Nanobody substitutions against a clostridial anti-sigma F factor antagonist

Target, the anti-sigma F factor antagonist from Clostridia: MAYGEKYLPVNLFGGVFILQVFFSQEGPVLIARIKGEVDLSTAERLRQELEASLDHARAHLLYLDLEGVSFMDSSGLGVILGRYRRLSQKGGKVVICRPQPQVRRLLDLSGLSKIIDIVGEEPEEYLQKGGRG

Starting binder, a nanobody numbered sequentially along its chain: QVQLQESGGGLVQAGGSLRLSCAASGTLSGVLAMGWYRQAPGKEREFVATIDRDGYTNYADSVKGRFTISRDNAKNTVYLQMNSLKPEDTAVYYCAVYRSTGGFPDYWGQGTQVTVSS

The predicted pose of the binder on its target:
């Protein structure tokens, strides 16, 4: 699997893309941009794509850009929690960027917002935050 | 806090080589990777290379095959061996550290100038 700004479409109903994930990498940071709905029908594919990309990139830091995620349920929370556990075991970190209000509310209610940083910046802007001193 | 001191910059002819060093000191717990960025006049700072705590390296496409990052854990020092230098490699080179607390490169050196003449 080649990484960078790539489209990995999931086609469940004859040409309609339900979930898309786009990857890019800078150093130890893997950026995943997710578009669509994350529910029981898509969550396992998302998990597999994230795992494969983390393995290939050997990334210590995962930025999940949720700006394009219109809906998420508990299966999506499980995917996020799993990546949090994986990276935390190796001293890494997950950062959630730009969740829509309904997804942010779910993250807050689940308690994930207490263990995972949620930021309003787009991933590249957040990555440059430390360089401004 | 982390302090970074770069050295090894200078003037070199095109096709030549140069080796940069970055010594890290201070509180180094939680460091995930160290690396190099560069900034040419009038341009944005760009990623060059990183080496993580497991020794895995990552390079910008523009330098692959010409630059090699390495480290000496005993000295908390990373090195950037720059071969086959080109005038477009002219820039200030900055050492940077990625830590788990911020999830972004949050400590930077003061920079060292590399100038490649044609």
């Amino acid at each position: 699997m080649a990484y960078g700004e790539k489209y990995l479409p999931v086609n469940l109903f004859g040409g309609v893309f339900i979930l898309q994930v786009f990857f890019s990498q800078e150093g130890p940071v893997l950026i995943a941009r997710i578009k669509g709905e994350v529910d029981l029908s898509t969550a396992e594919r998302l998990r597999q794509e994230l795992e494969a990309s983390l393995d290939h990139a050997r990334a210590h830091l995962l930025y999940l850009d949720l700006e394009g995620v219109s809906f998420m349920d508990s299966s999506g929370l499980g995917v996020i929690l799993g990546r949090y556990r994986r990276l935390s075991q190796k001293g890494g970190k997950v950062v959630i960027c730009r969740p829509q209000p309904q997804v942010r509310r779910l993250l807050d209610l689940s308690g994930l917002s207490k263990i995972i940083d949620i930021v309003g910046e787009e991933p590249e802007e957040y990555l440059q935050k430390g360089g401004r001193g | 806090q982390v302090q970074l001191q770069e050295s090894g910059g200078g003037l070199v002819q095109a096709g030549g080589s140069l080796r940069l060093s970055c010594a890290a000191s201070g509180t180094l717990s939680g460091v995930l990777a160290m690396g190099w960025y560069r900034q040419a006049p009038g341009k944005e700072r760009e990623f060059v290379a990183t080496i993580d705590r497991d020794g895995y390296t990552n390079y910008a496409d523009s330098v692959k095959g010409r630059f090699t990052i390495s480290r000496d854990n005993a000295k908390n020092t990373v090195y950037l061996q720059m071969n086959s230098l080109k005038p477009e490699d002219t820039a200030v080179y900055y050492c940077a550290v990625y830590r788990s607390t911020g999830g972004f490169p949050d400590y930077w050196g003061q920079g060292t100038q590399v100038t490649v003449s044609s």

All structures and binding effects here are computed predictions, not experimental measurements.

Trial 1. Suppose Y98F is introduced into the binder's CDR3. What happens to binding?

Prediction: It likely improves. Phe98 rests against target Pro28 and Val29 just as tyrosine does. The contacts show no difference, but this nonpolar patch may prefer a ring without a hydroxyl. The variant becomes the parent, the design that further substitutions build on.

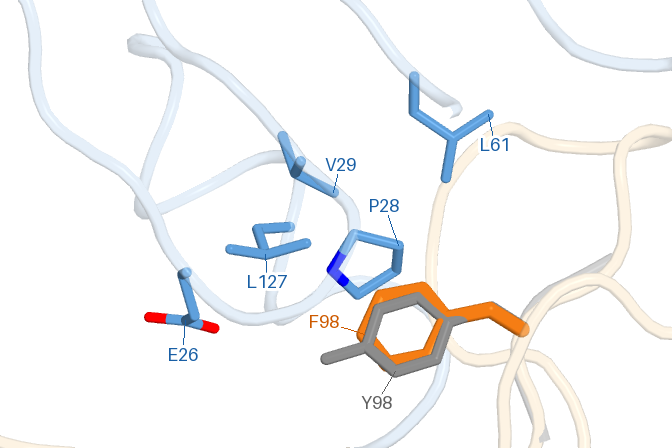
Y98F beside target Pro28 and Val29, with the old side chain gray, the new one orange and target residues blue. Here and below, any dashes link polar atoms that lie close in one sampled model; some don't hold up in repeat predictions, and the text doesn't count them.

Trial 2. What does D52L+Y56N, in CDR2, do to the strength of the complex?

Prediction: It weakens it greatly, and no reliable binding arrangement emerges. In the parent, Asp52 hydrogen-bonds to target His60 and Tyr56 lies against target Arg58. Leucine's side chain cannot make that bond and asparagine offers less surface, so either could be responsible. The parent stays.

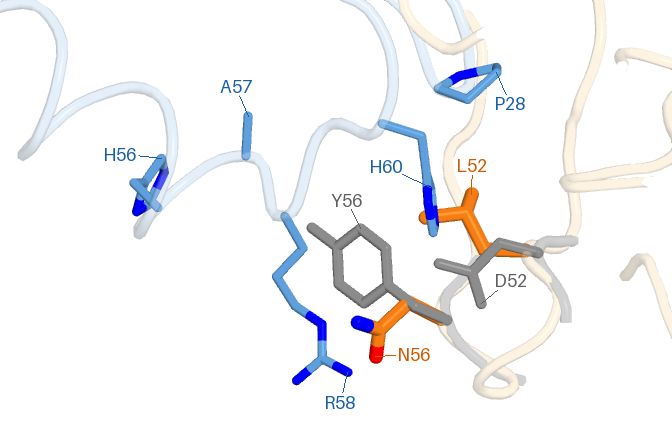
D52L+Y56N overlaid on the parent's pose, near target Arg58 and His60.

Trial 3. Can you tell me whether R53I+T101F improves or worsens binding?

Prediction: It worsens it sharply. In CDR2, Arg53 hydrogen-bonds to the backbone of target Lys90, whereas Ile53 simply leans on target His60. In CDR3, Thr101's backbone bonds to target Lys93, whereas Phe101 makes no lasting contact. Greasy side chains may suit these polar surroundings poorly, though their effects cannot be separated. Neither is kept.

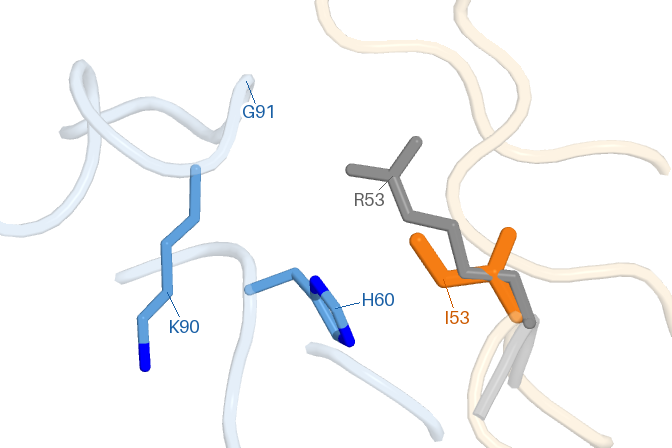
R53I near target His60 and Lys90.

Trial 4. Suppose CDR3 receives G102L. How does binding respond?

Prediction: It probably weakens. The binder's backbone at 102 still hydrogen-bonds to target Tyr126, so the contacts do not explain the decline. Leucine may be too bulky or nonpolar here. The parent is unchanged.

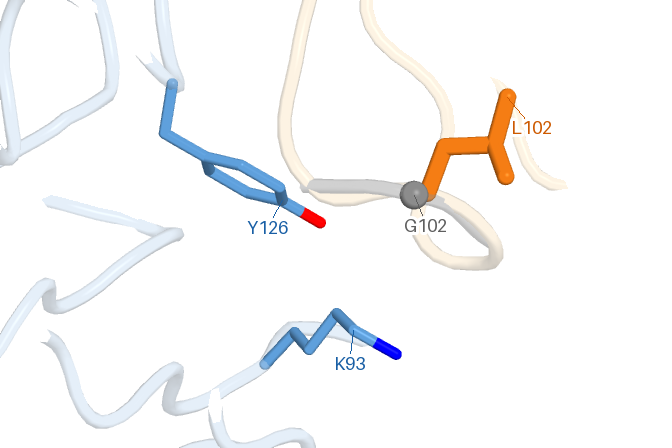
G102L beside target Lys93 and Tyr126.

Trial 5. What does D52N+G103L do to the complex?

Prediction: It weakens it severely, leaving the binder's placement uncertain. Asparagine removes the charge from the binder's contact with target His60. Leucine adds bulk in CDR3, where Gly103's backbone bonds to target Tyr63 and space may be tight. Either could do the damage, and both are dropped.

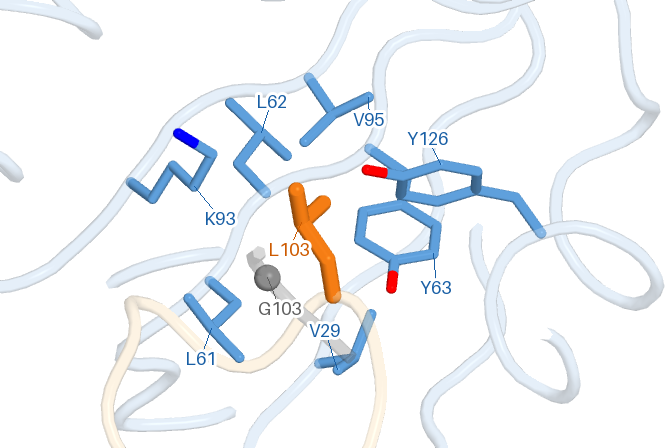
G103L overlaid on the parent's pose, near target Leu61, Tyr63 and Tyr126.

Trial 6. Does G102T+F104Y, in CDR3, help or hurt binding?

Prediction: It helps. Thr102 retains the backbone bond to target Tyr126, and Tyr104 covers target Tyr126, Leu127, Lys129 and Gly130 as phenylalanine does. Elsewhere, binder Asn58 gains a hydrogen bond to target Gln25, and binder Phe98 reaches target Leu61. The pair may seat the binder more snugly, though neither earns the credit alone. This is the new parent.

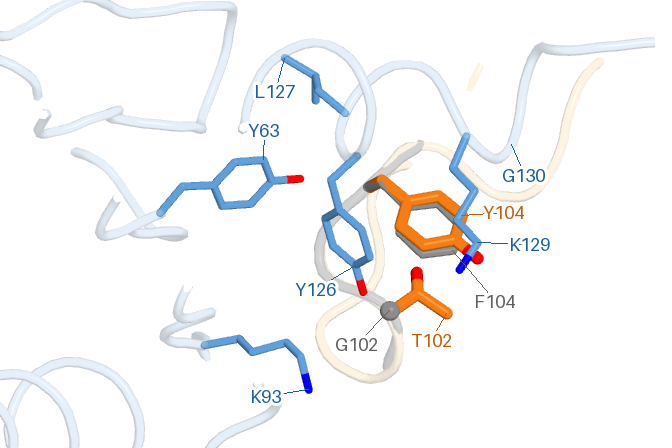
G102T+F104Y near target Tyr126, Leu127, Lys129 and Gly130.

Trial 7. Suppose the binder takes on N58T+T101E. What happens to binding?

Prediction: It likely strengthens. In CDR2, Thr58 stays against target Gly27 but gives up asparagine's bond to target Gln25. Glu101 preserves the backbone bond to target Lys93. A negative charge near that lysine could help, but no salt bridge appears and the contacts leave the gain unexplained. Both substitutions join the parent.

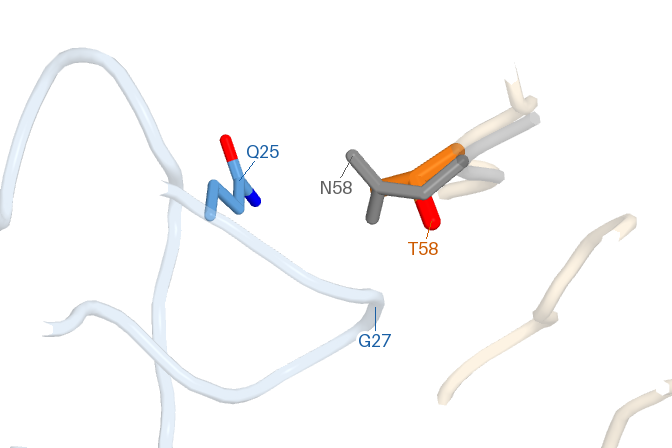
N58T beside target Gln25 and Gly27.

Trial 8. What effect does D54S+S100N have on the complex?

Prediction: It weakens it greatly, with no dependable pose. The parent's Asp54, in CDR2, only grazes target His60, and its Ser100, in CDR3, brushes target Gly91 and Lys93. Such light contacts hardly account for the result, so loop shape or the lost charge may matter. The parent stands.

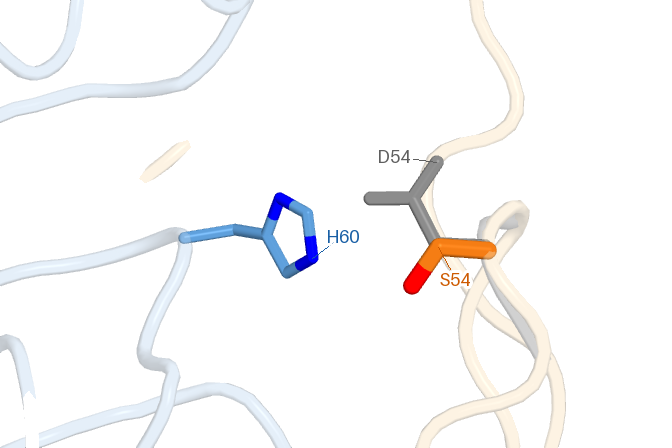
D54S overlaid on the parent's pose, near target His60.

Trial 9. Can you tell me whether L32P+G103I improves or worsens binding?

Prediction: It worsens it drastically, and the binder finds no convincing position. The parent's Leu32, in CDR1, nestles against target His60 and Leu61, and proline could distort that loop. Isoleucine, like leucine earlier, may crowd binder position 103 against target Tyr63. The cause is unresolved, and neither is retained.

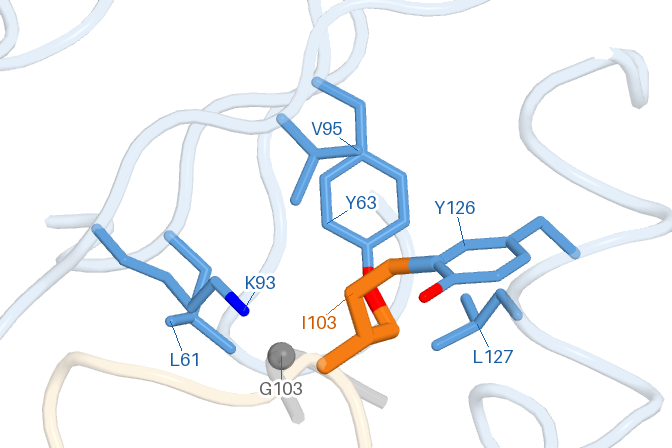
G103I among target Leu61, Tyr63 and Tyr126.

Trial 10. Suppose L32N+D54N is introduced. What becomes of binding?

Prediction: It probably weakens a great deal, again without a trustworthy pose. Asn32 puts a polar amide where leucine meets target His60 and Leu61, while Asn54 removes a negative charge near that histidine. Either could be costly. The parent remains.

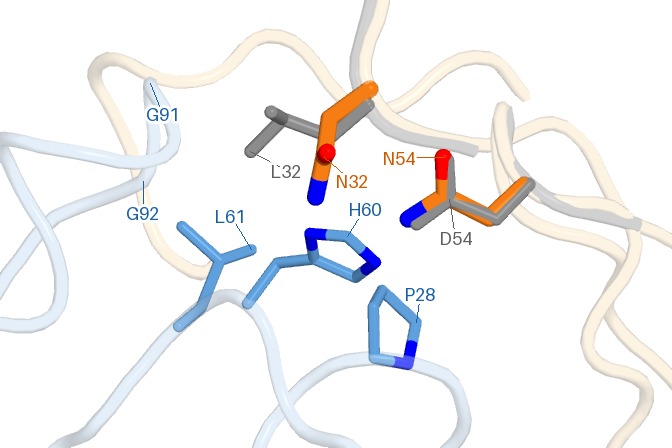
L32N+D54N overlaid on the parent's pose, near target His60 and Leu61.

Trial 11. What does L32V+F98L do to the strength of the complex?

Prediction: It weakens it. Val32 still touches target His60 and Leu61, but Leu98 keeps only target Pro28, losing Val29 and Leu61. Binder Ser100 gains contact with target Gly92, while framework Tyr37 loses its hydrogen bond and packing with target Glu26. The smaller side chains probably fill the interface less well, and both are discarded.

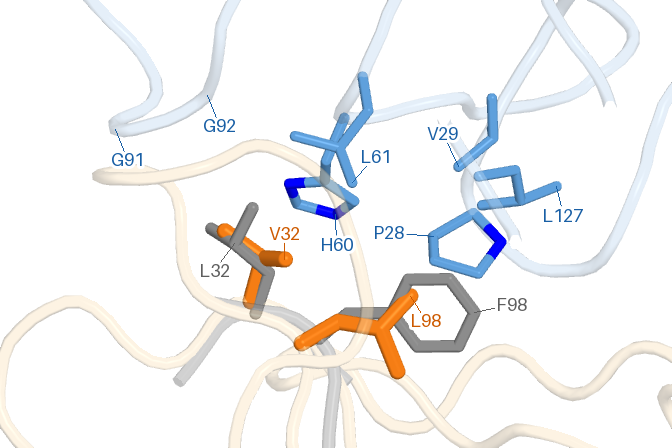
L32V+F98L near target Pro28, Val29, His60 and Leu61.

Trial 12. Is binding better or worse with D52E?

Prediction: It is much worse. Glu52 still hydrogen-bonds to target His60 but no longer fits closely against it, and a new salt bridge from binder Asp54 to target Arg58 does not compensate. Since the charge is unchanged, side-chain length appears to matter. The parent keeps Asp52.

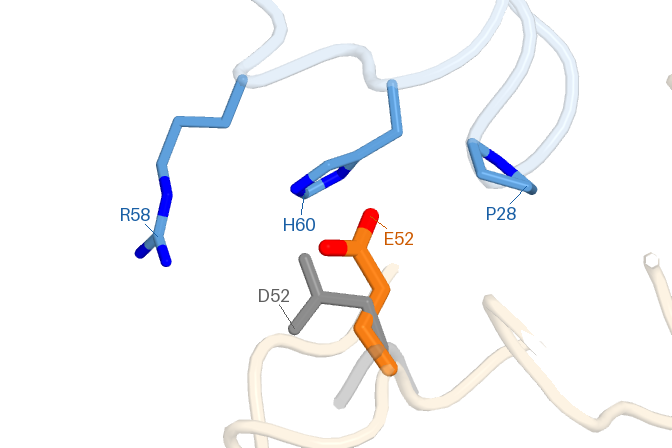
D52E beside target Arg58 and His60.

Trial 13. Suppose the binder carries Y104V. How does it fare?

Prediction: Binding likely weakens. Val104 touches target Tyr126 and Gly130 but loses Leu127 and Lys129, and binder Thr102 loses its backbone bond to target Tyr126. Framework Arg45 gains a backbone bond to target Gln128, yet valine seems too small to replace a ring across this helix end. Tyr104 stays.

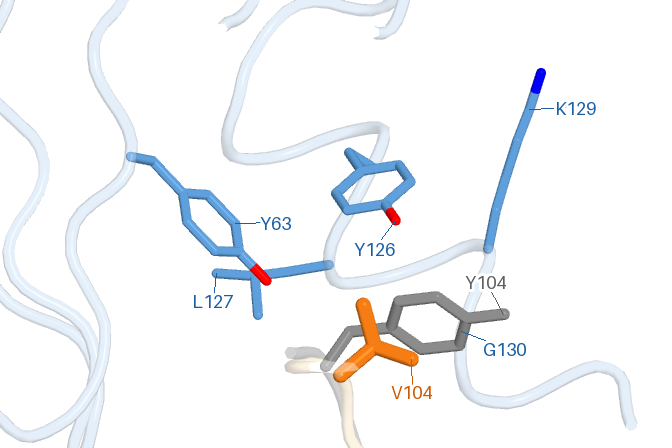
Y104V near target Tyr126, Leu127, Lys129 and Gly130.

Trial 14. What does R53K+D106S do to the complex?

Prediction: Nothing notable. Lys53 trades arginine's bond to the backbone of target Lys90 for contact with target His60, suggesting that bond is dispensable, at least with the positive charge retained. Binder position 106, in CDR3, has no persistent target contact as either aspartate or serine. The parent is retained.

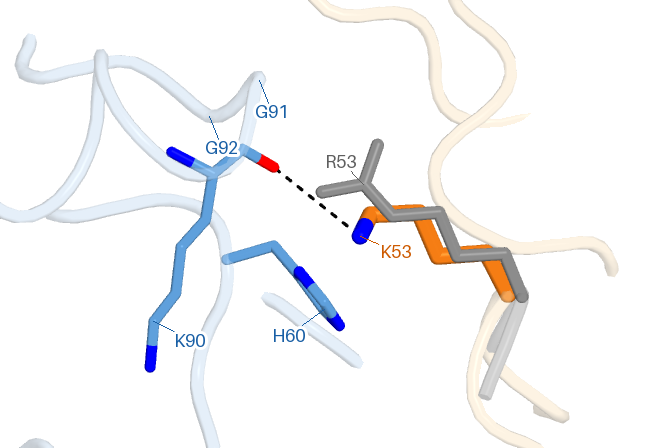
R53K near target His60 and Lys90.

Trial 15. Can you tell me whether Y104S+D106L improves or worsens binding?

Prediction: It worsens it. Ser104 holds on to only target Leu127, and the previously detached position 106 just skims target Gly130 and Gly131 as leucine. Binder Thr58 also parts from target Gly27. Losing the ring is a plausible cause, as with Y104V, though it is not isolated here. Neither is adopted.

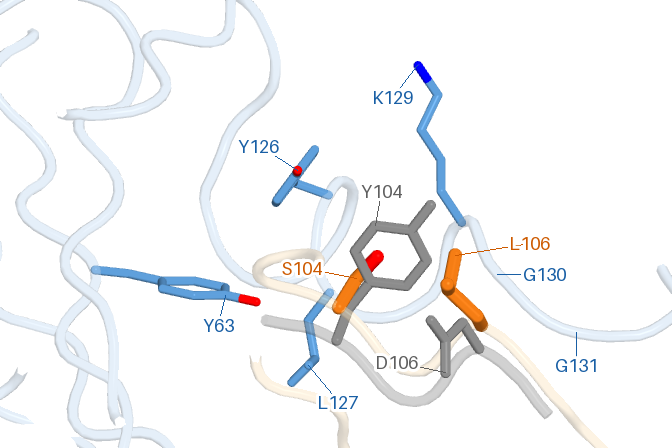
Y104S+D106L near target Tyr126, Leu127, Gly130 and Gly131.

The best design comes from trial 7 and carries N58T+Y98F+T101E+G102T+F104Y. It has a confidently modelled interface and is predicted to bind far better than the starting nanobody.

Final sequence: QVQLQESGGGLVQAGGSLRLSCAASGTLSGVLAMGWYRQAPGKEREFVATIDRDGYTTYADSVKGRFTISRDNAKNTVYLQMNSLKPEDTAVYYCAVFRSETGYPDYWGQGTQVTVSS

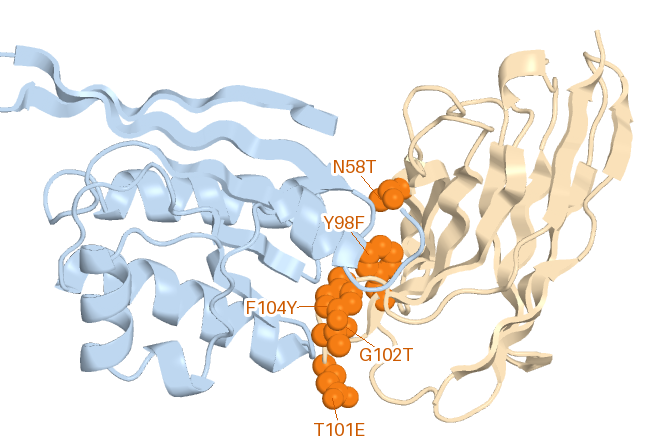
The final complex, with the target pale blue, the binder pale orange and side chains that differ from the start as orange spheres.

What does this target want from a binder?

The predictions favor aromatic rings in CDR3: phenylalanine at 98 against target Pro28, Val29 and Leu61, and tyrosine at 104 across target Tyr126, Leu127, Lys129 and Gly130. Between them, binder Glu101, Thr102 and Gly103 make backbone hydrogen bonds to target Lys93, Tyr126 and Tyr63, respectively. Glu101, Thr102, Tyr104 and CDR2's Thr58 are favored as members of the pairs in which they arrive.

At target His60, the predictions favor the binder's short, acidic Asp52, flanked by nonpolar Leu32 and acidic Asp54, although those two are only ever changed alongside other positions. The framework contributes too, with Tyr37 bonding to target Glu26, and Arg45 and Trp108 engaging the target's tail. Binder positions 53 and 106 appear to tolerate lysine and serine together.

The substitutions to avoid are glutamate at 52, leucine at 102 and a small side chain at 104. On paired evidence only, the predictions also disfavor uncharged residues at 52 or 54, bulk at 103, and replacing Leu32 or shrinking Phe98.